The starting design was a nanobody modelled against a PepSY domain-containing protein from Methyloceanibacter.

The target sequence: MRILITAFALMFAMTTASFATDEALTEEQVEGVQTAIKAMGCTVEDTDIEMEKSGYEAEDVVCEDDVQYDVYLDKDFKVTNKVKED

The starting nanobody: QVQLQESGGGLVQAGGSLRLSCAASGSISDIYLMGWYRQAPGKQRELVAAIIEGRPPTYANSVKGRFTISRDNAANTVYLQMNSLKPEDTAVYYCNVGIIVSPSYQEFYWGQGTQVTVSS

Modelled complex:
């Protein structure tokens, strides 16, 4: 699978329509989201942070209740919603 | 909708004290988180202090021993007592409230902010 992806990397790059959704986050953006998540008493991996049209989404956020959540933030890094996974 | 009314900011001399208040009103039924954040010019917003239901208060390292957060559950109000203020405490302070809407869904609300300015 990975070799097929790399062998056809140009084809996957040409066929992916979601270039804007795959933009790399800046260090400042990752820091802003991480700061907000830590302030909630939770943890998240940098790789689980994604840019969204209206801000950011942190996936697989783990809090002290051992439950995983999706957490949504606006462009100013203000948490707006926290949704239990599953 | 939830409304947050912040008060208590202002200008104070270094070494002085201020008490911030934030009262939540409107469609509130189950507030589980109340806290204070601050943002100084050119800096990211940072947590100052927070109360989460069932846990001891949390404080930023820079304010431990000087600031005290407390909550009046009957009034749905959170307070931040700020003592031994320093010029580096100068910032806009934001109230934040987290509400349980359902077992799997929580919403968060933010105040408009109140300016605290500490002169040397």
């Amino acid at each position: 699978m990975r070799i097929l992806i790399t062998a056809f990397a140009l084809m996957f790059a040409m066929t992916t329509a979601s270039f804007a959704t795959d933009e790399a986050l800046t260090e400042e953006q990752v820091e802003g989201v991480q700061t907000a998540i830590k302030a909630m008493g939770c943890t998240v991996e940098d790789t689980d942070i994604e840019m969204e049209k209206s801000g950011y989404e942190a996936e697989d956020v783990v809090c002290e209740d051992d439950v995983q959540y999706d957490v949504y933030l606006d462009k100013d890094f203000k948490v707006t919603n926290k949704v239990k996974e599953d | 909708q939830v409304q947050l009314q912040e008060s208590g900011g202002g200008l104070v001399q270094a070494g002085g004290s201020l008490r911030l208040s934030c009262a939540a009103s409107g469609s509130i039924s189950d507030i589980y988180l109340m806290g204070w954040y601050r943002q100084a010019p050119g800096k990211q917003r940072e947590l100052v202090a927070a109360i989460i239901e069932g846990r001891p208060p949390t404080y930023a390292n820079s304010v431990k021993g000087r600031f005290t957060i407390s909550r009046d559950n009957a009034a749905n109000t959170v307070y931040l007592q700020m003592n031994s203020l320093k010029p580096e405490d100068t910032a806009v302070y934001y109230c934040n409230v987290g509400i349980i809407v359902s077992p799997s869904y929580q919403e968060f609300y933010w105040g408009q902010g109140t300016q605290v300015t500490v002169s040397s």

Numbering runs sequentially along each chain, with no antibody scheme. The nanobody's CDR3 lay along the target strand T80–K84, pairing backbones through S104, Q106 and F108. Its framework met the target around A39 and D76–V79, while its CDR2 reached E64. Nothing was measured in a lab: every structure and outcome here was computed. All changes were to the nanobody, each made on the best design so far, the parent sequence.

We begin with R55T, P103D, Y105T and F108Y. R55 had formed a salt bridge with target E64, P103 had grazed K84, Y105 had touched N81 and V83, and F108 had covered M40 and V79–K82. Predicted binding worsened sharply. The model could not place this mutant reliably, and no single change could be blamed.

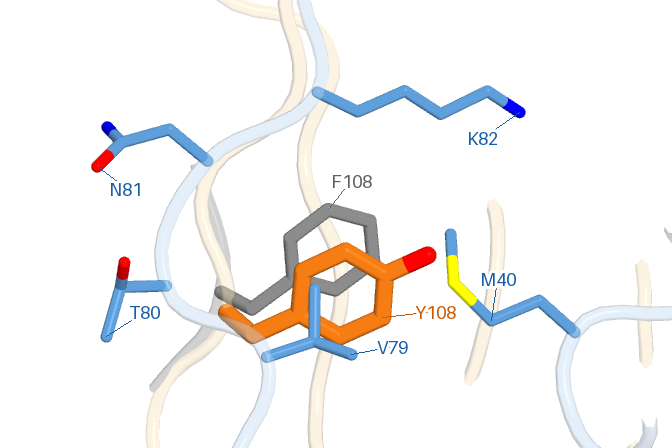
F108Y overlaid on the parent pose near target M40 and V79–K82, with the old side chain gray, the new one orange and target residues blue. Here and below, any dashes link polar atoms that lie close in one sampled model; only those that persist from model to model count as bonds in the text.

R55V then changed only the arginine paired with target E64. By the model's reckoning, this was a far weaker binder, with no dependable placement. A short, uncharged valine probably could not replace arginine's reach and polar tip.

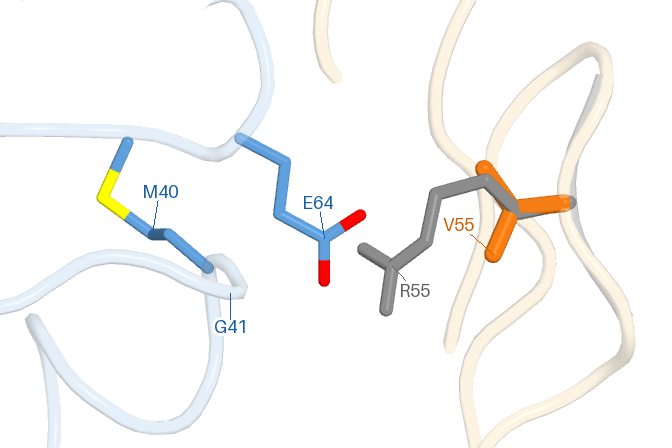
R55V overlaid on the parent pose near target M40, G41 and E64.

Q106V replaced a glutamine that held target K82 through both backbone and side chain. Predicted binding strength was far higher, and this became the parent sequence. Valine gave up the side-chain hydrogen bond but kept the backbone pairing and packing, while nanobody Y32 gained hydrogen bonds to M40 and K82, and R55 to G41. Valine favors extended strands, so it may have steadied CDR3.

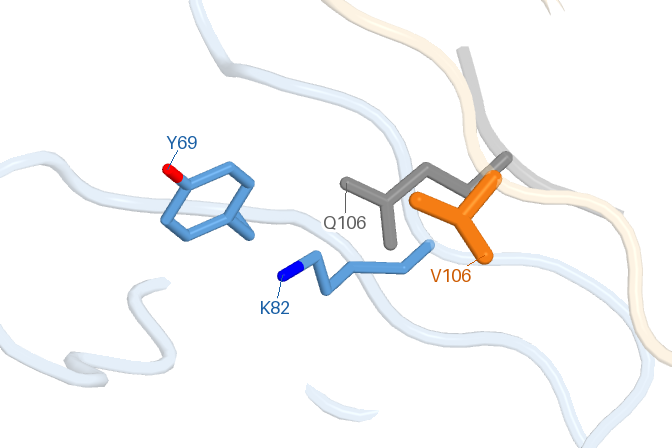
Q106V with target Y69 and K82.

Next came Y32L, R55Q and S104G, at residues that had bonded, respectively, to target M40 and K82, to G41 and E64, and to K84. The modelled association deteriorated badly, leaving the pose uncertain. Losing a hydroxyl and a charge while loosening CDR3 could all have contributed.

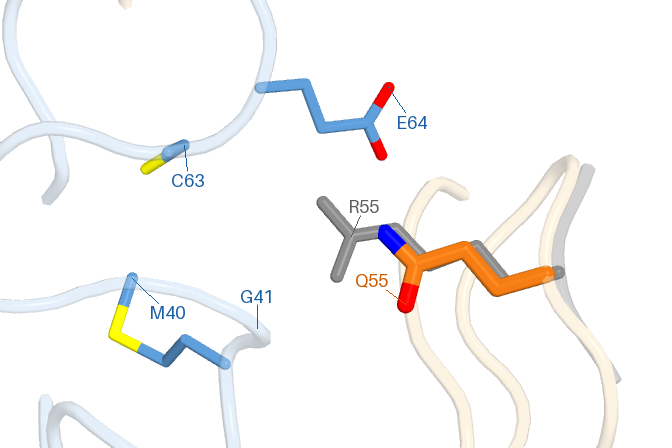
R55Q overlaid on the parent pose near target M40, G41, C63 and E64.

Another mutant combined A50P, S104G, V106A and F108N. A50 had brushed target A39, and the others had paired with the target strand. Predicted binding fell steeply, and no trustworthy complex emerged. Smaller CDR3 side chains probably sacrificed packing, and proline may have distorted the nanobody.

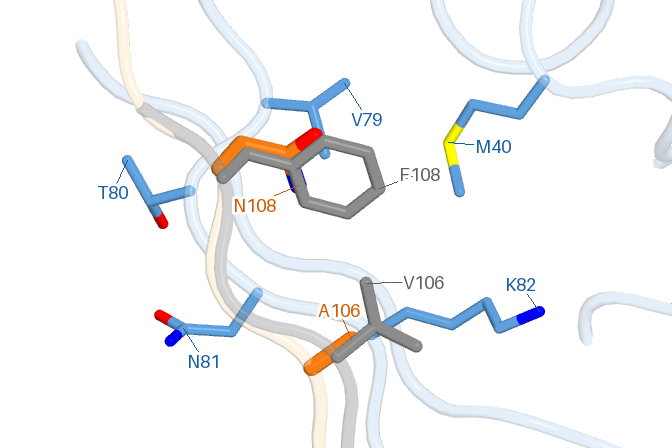
F108N and V106A overlaid on the parent pose near target M40 and V79–K82.

Then came T58R, S104E, Y105Q and E107N. T58 had lacked a steady partner, S104 had paired with target K84, Y105 had engaged N81 and V83, and E107 had skimmed T80 and N81. The model judged this a stronger binder, and all four changes were carried forward. R58 reached the backbone of K38, E104 kept the K84 pairing, and Q105 retained only V83. Arginine's reach may have helped, though its contribution was not isolated.

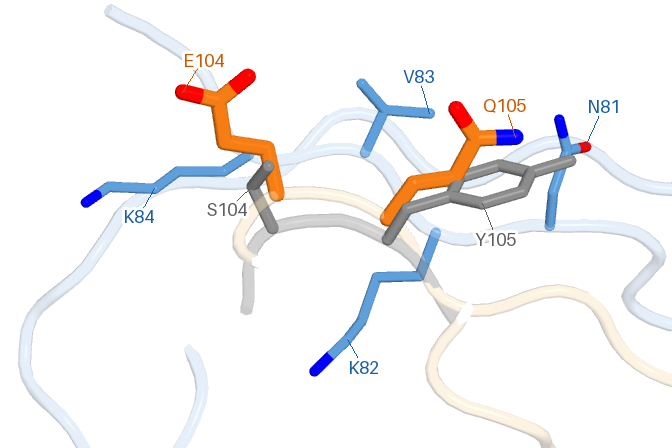
Y105Q and S104E with target N81–K84.

I52V, R58Y, E104S and N107Y altered residues that had met target M40, K38, K84 and, faintly, T80 and N81. Binding strength was predicted to be lower. V52 and S104 kept their contacts and Y107 leaned on N81, but Y58 merely rested against K38. Losing that hydrogen bond, and one from nanobody R45 to D76, may have outweighed new contacts around M40.

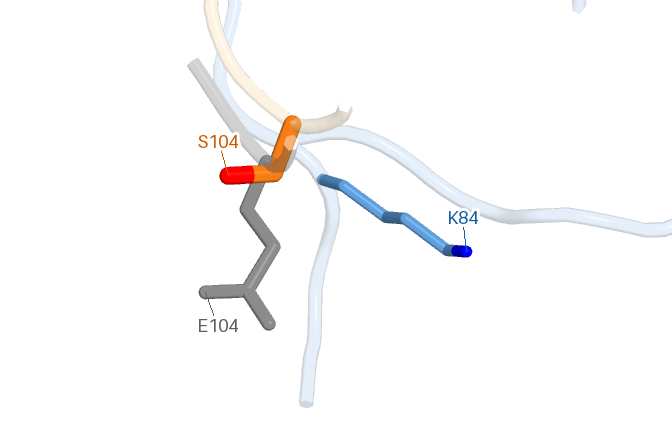
E104S with target K84.

The next mutant carried L33Y, I52Q and E53K. Of the old residues, only I52 had a steady contact, against target M40. The predicted association improved, making this the parent sequence. Y33 and Q52 hydrogen-bonded to the backbones of A39 and M40, while K53 had no steady partner. Nanobody Y32 now bonded to E64, and R58 shifted from K38 to A39. The exposed backbone at this helix end probably suited polar side chains.

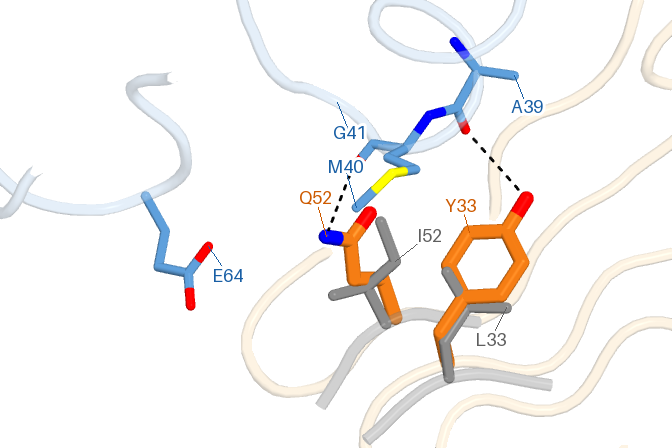
I52Q and L33Y with target A39, M40, G41 and E64.

R58K, Q105F and N107T followed, where the old residues had bonded to target A39, lain against V83 and bonded to N81. Computed binding worsened greatly. F105 touched N81 and V83, and T107 kept its bond, but K58 only skimmed the helix end. Nanobody Y32, Y33 and Q52 also lost hydrogen bonds, suggesting that this whole patch had loosened.

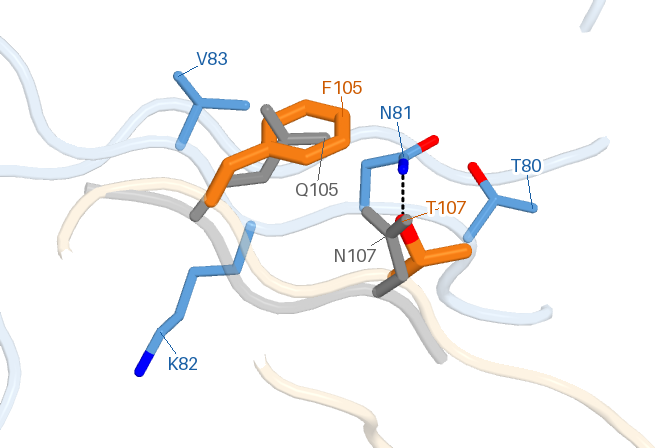
Q105F and N107T with target T80–V83.

R58K was also tried with E104Y, Q105Y and F108Y, replacing the bond to target A39 and residues lying along V79–K84. The model rated this a far weaker binder and found no reliable arrangement. The tyrosines may have crowded the strand, but their effect could not be separated from the lysine's.

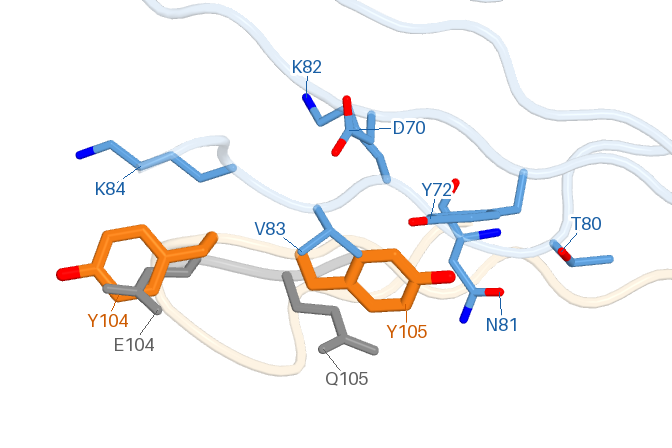
E104Y and Q105Y overlaid on the parent pose near target D70, Y72 and T80–K84.

Q52V, R58V and F108W changed the partners of the target's M40 and A39 backbones, and the ring between M40 and the strand. Expected binding strength was much lower, with the pose unresolved. Valine side chains cannot hydrogen-bond, and tryptophan may have been too bulky.

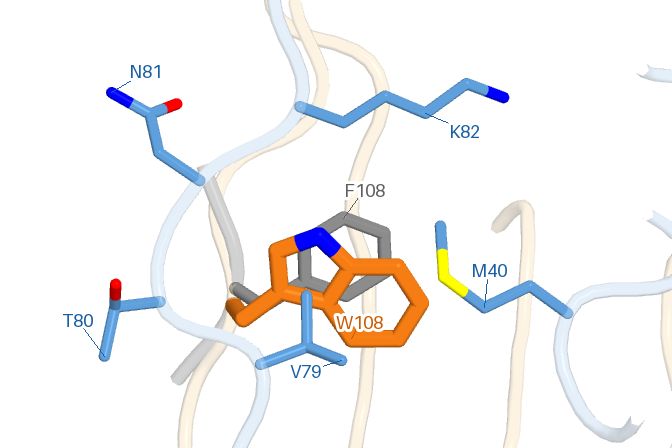
F108W with target M40 and V79–K82.

Y33L, Q52I, R55G and N107R replaced residues hydrogen-bonded to target A39, M40, G41 and N81, respectively. The association deteriorated in the prediction. I52 still lay against M40, but L33 and G55 had no steady contacts and R107 only grazed the strand. The lost hydrogen bonds plausibly explained the decline, although the complex kept a recognizable pose without R55.

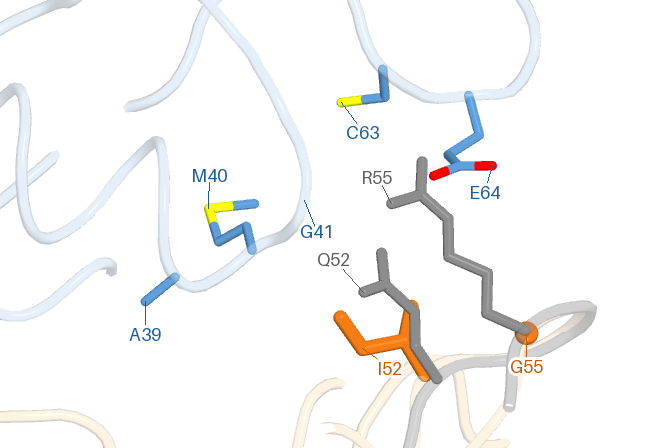
Q52I and R55G with target A39–G41, C63 and E64.

R58N, V106Q and N107E came next, at the contacts with target A39, K82 and N81. Modelled binding worsened markedly. N58 lost its hold, E107 lost its hydrogen bond, and nanobody Y32 let go of K82 and E64, though Q106 kept the backbone pairing. This fitted the earlier preference for valine at 106, without isolating it.

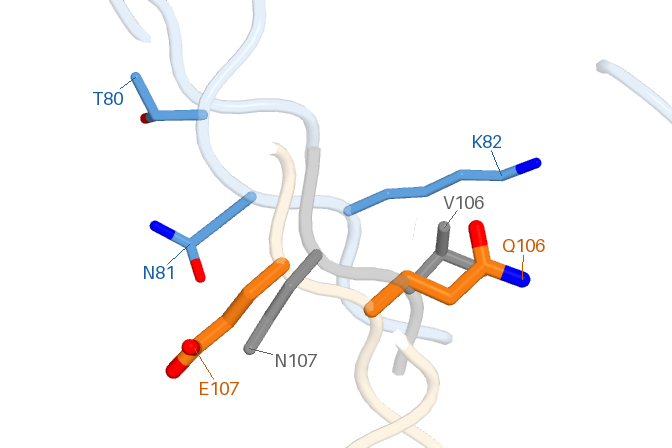
V106Q and N107E with target T80–K82.

Q52I, R55H and V106G altered the partners of target M40, G41 and K82. By the model's estimate, this was a much weaker binder, and its position was uncertain. The changes probably weakened the helix-end contacts and the strand pairing together.

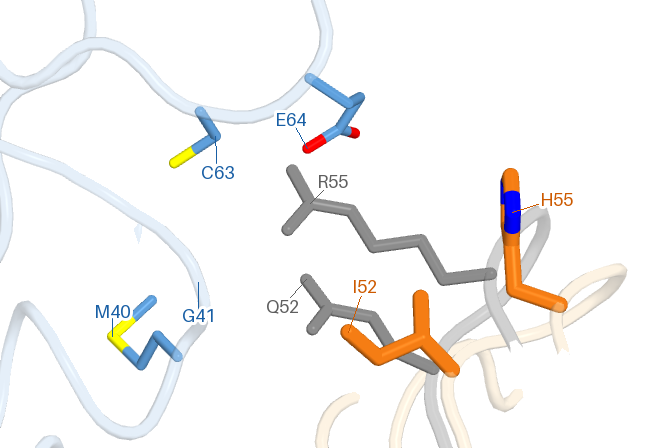
R55H and Q52I overlaid on the parent pose near target M40, G41, C63 and E64.

Q105Y alone restored the original tyrosine where glutamine had rested against target V83. Predicted binding strength was lower. Yet tyrosine kept V83 and added packing and a hydrogen bond with N81, so the contacts did not explain the result.

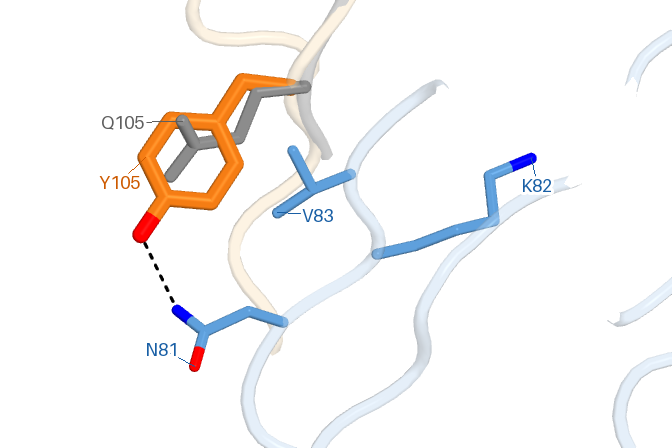
Q105Y with target N81, K82 and V83.

Y32W enlarged a ring that had touched and hydrogen-bonded to target E64 and K82. The computed association held about level, and the parent sequence stayed. Tryptophan kept the E64 bond and lay against M40, C63 and K82, perhaps offsetting the lost bond to K82.

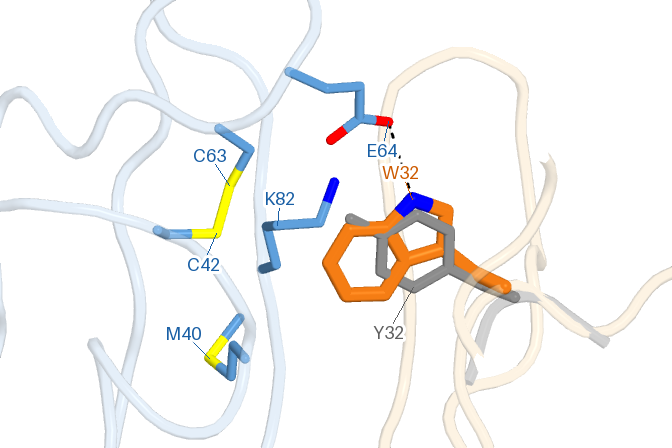
Y32W with target M40, C42, C63, E64 and K82.

The best design overall carried L33Y, I52Q, E53K, T58R, S104E, Y105Q, Q106V and E107N. Its interface was confidently modelled, and it was predicted to bind far better than the start.

Its sequence: QVQLQESGGGLVQAGGSLRLSCAASGSISDIYYMGWYRQAPGKQRELVAAIQKGRPPRYANSVKGRFTISRDNAANTVYLQMNSLKPEDTAVYYCNVGIIVSPEQVNFYWGQGTQVTVSS

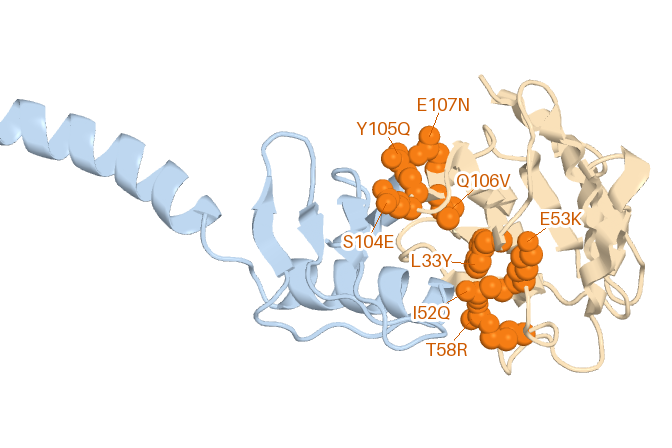
The final complex, with the target pale blue, the nanobody pale orange and side chains that differ from the start as orange spheres.

So what did this target want? Along its T80–K84 strand, the predictions favored backbone pairing through nanobody positions 104, 106 and 108. Valine at 106 and glutamine over tyrosine at 105 were each supported by a single change. Phenylalanine at 108 covered target M40 and V79–N81, and every mutant replacing it fared far worse, though always with other changes present.

At the target's A39–G41 backbone, the predictions favored long hydrogen-bonding side chains: nanobody Y33, Q52, R55 and R58. They accepted tyrosine or tryptophan at 32, beside target E64 and K82. Framework Y37, L47, R45 and W110, never varied, supplied contacts around target A39 and D76–V79. The predictions argued against replacing either arginine at 55 or 58, against combinations that put glycine in the paired CDR3 strand, and against assuming that extra contacts mean a better design.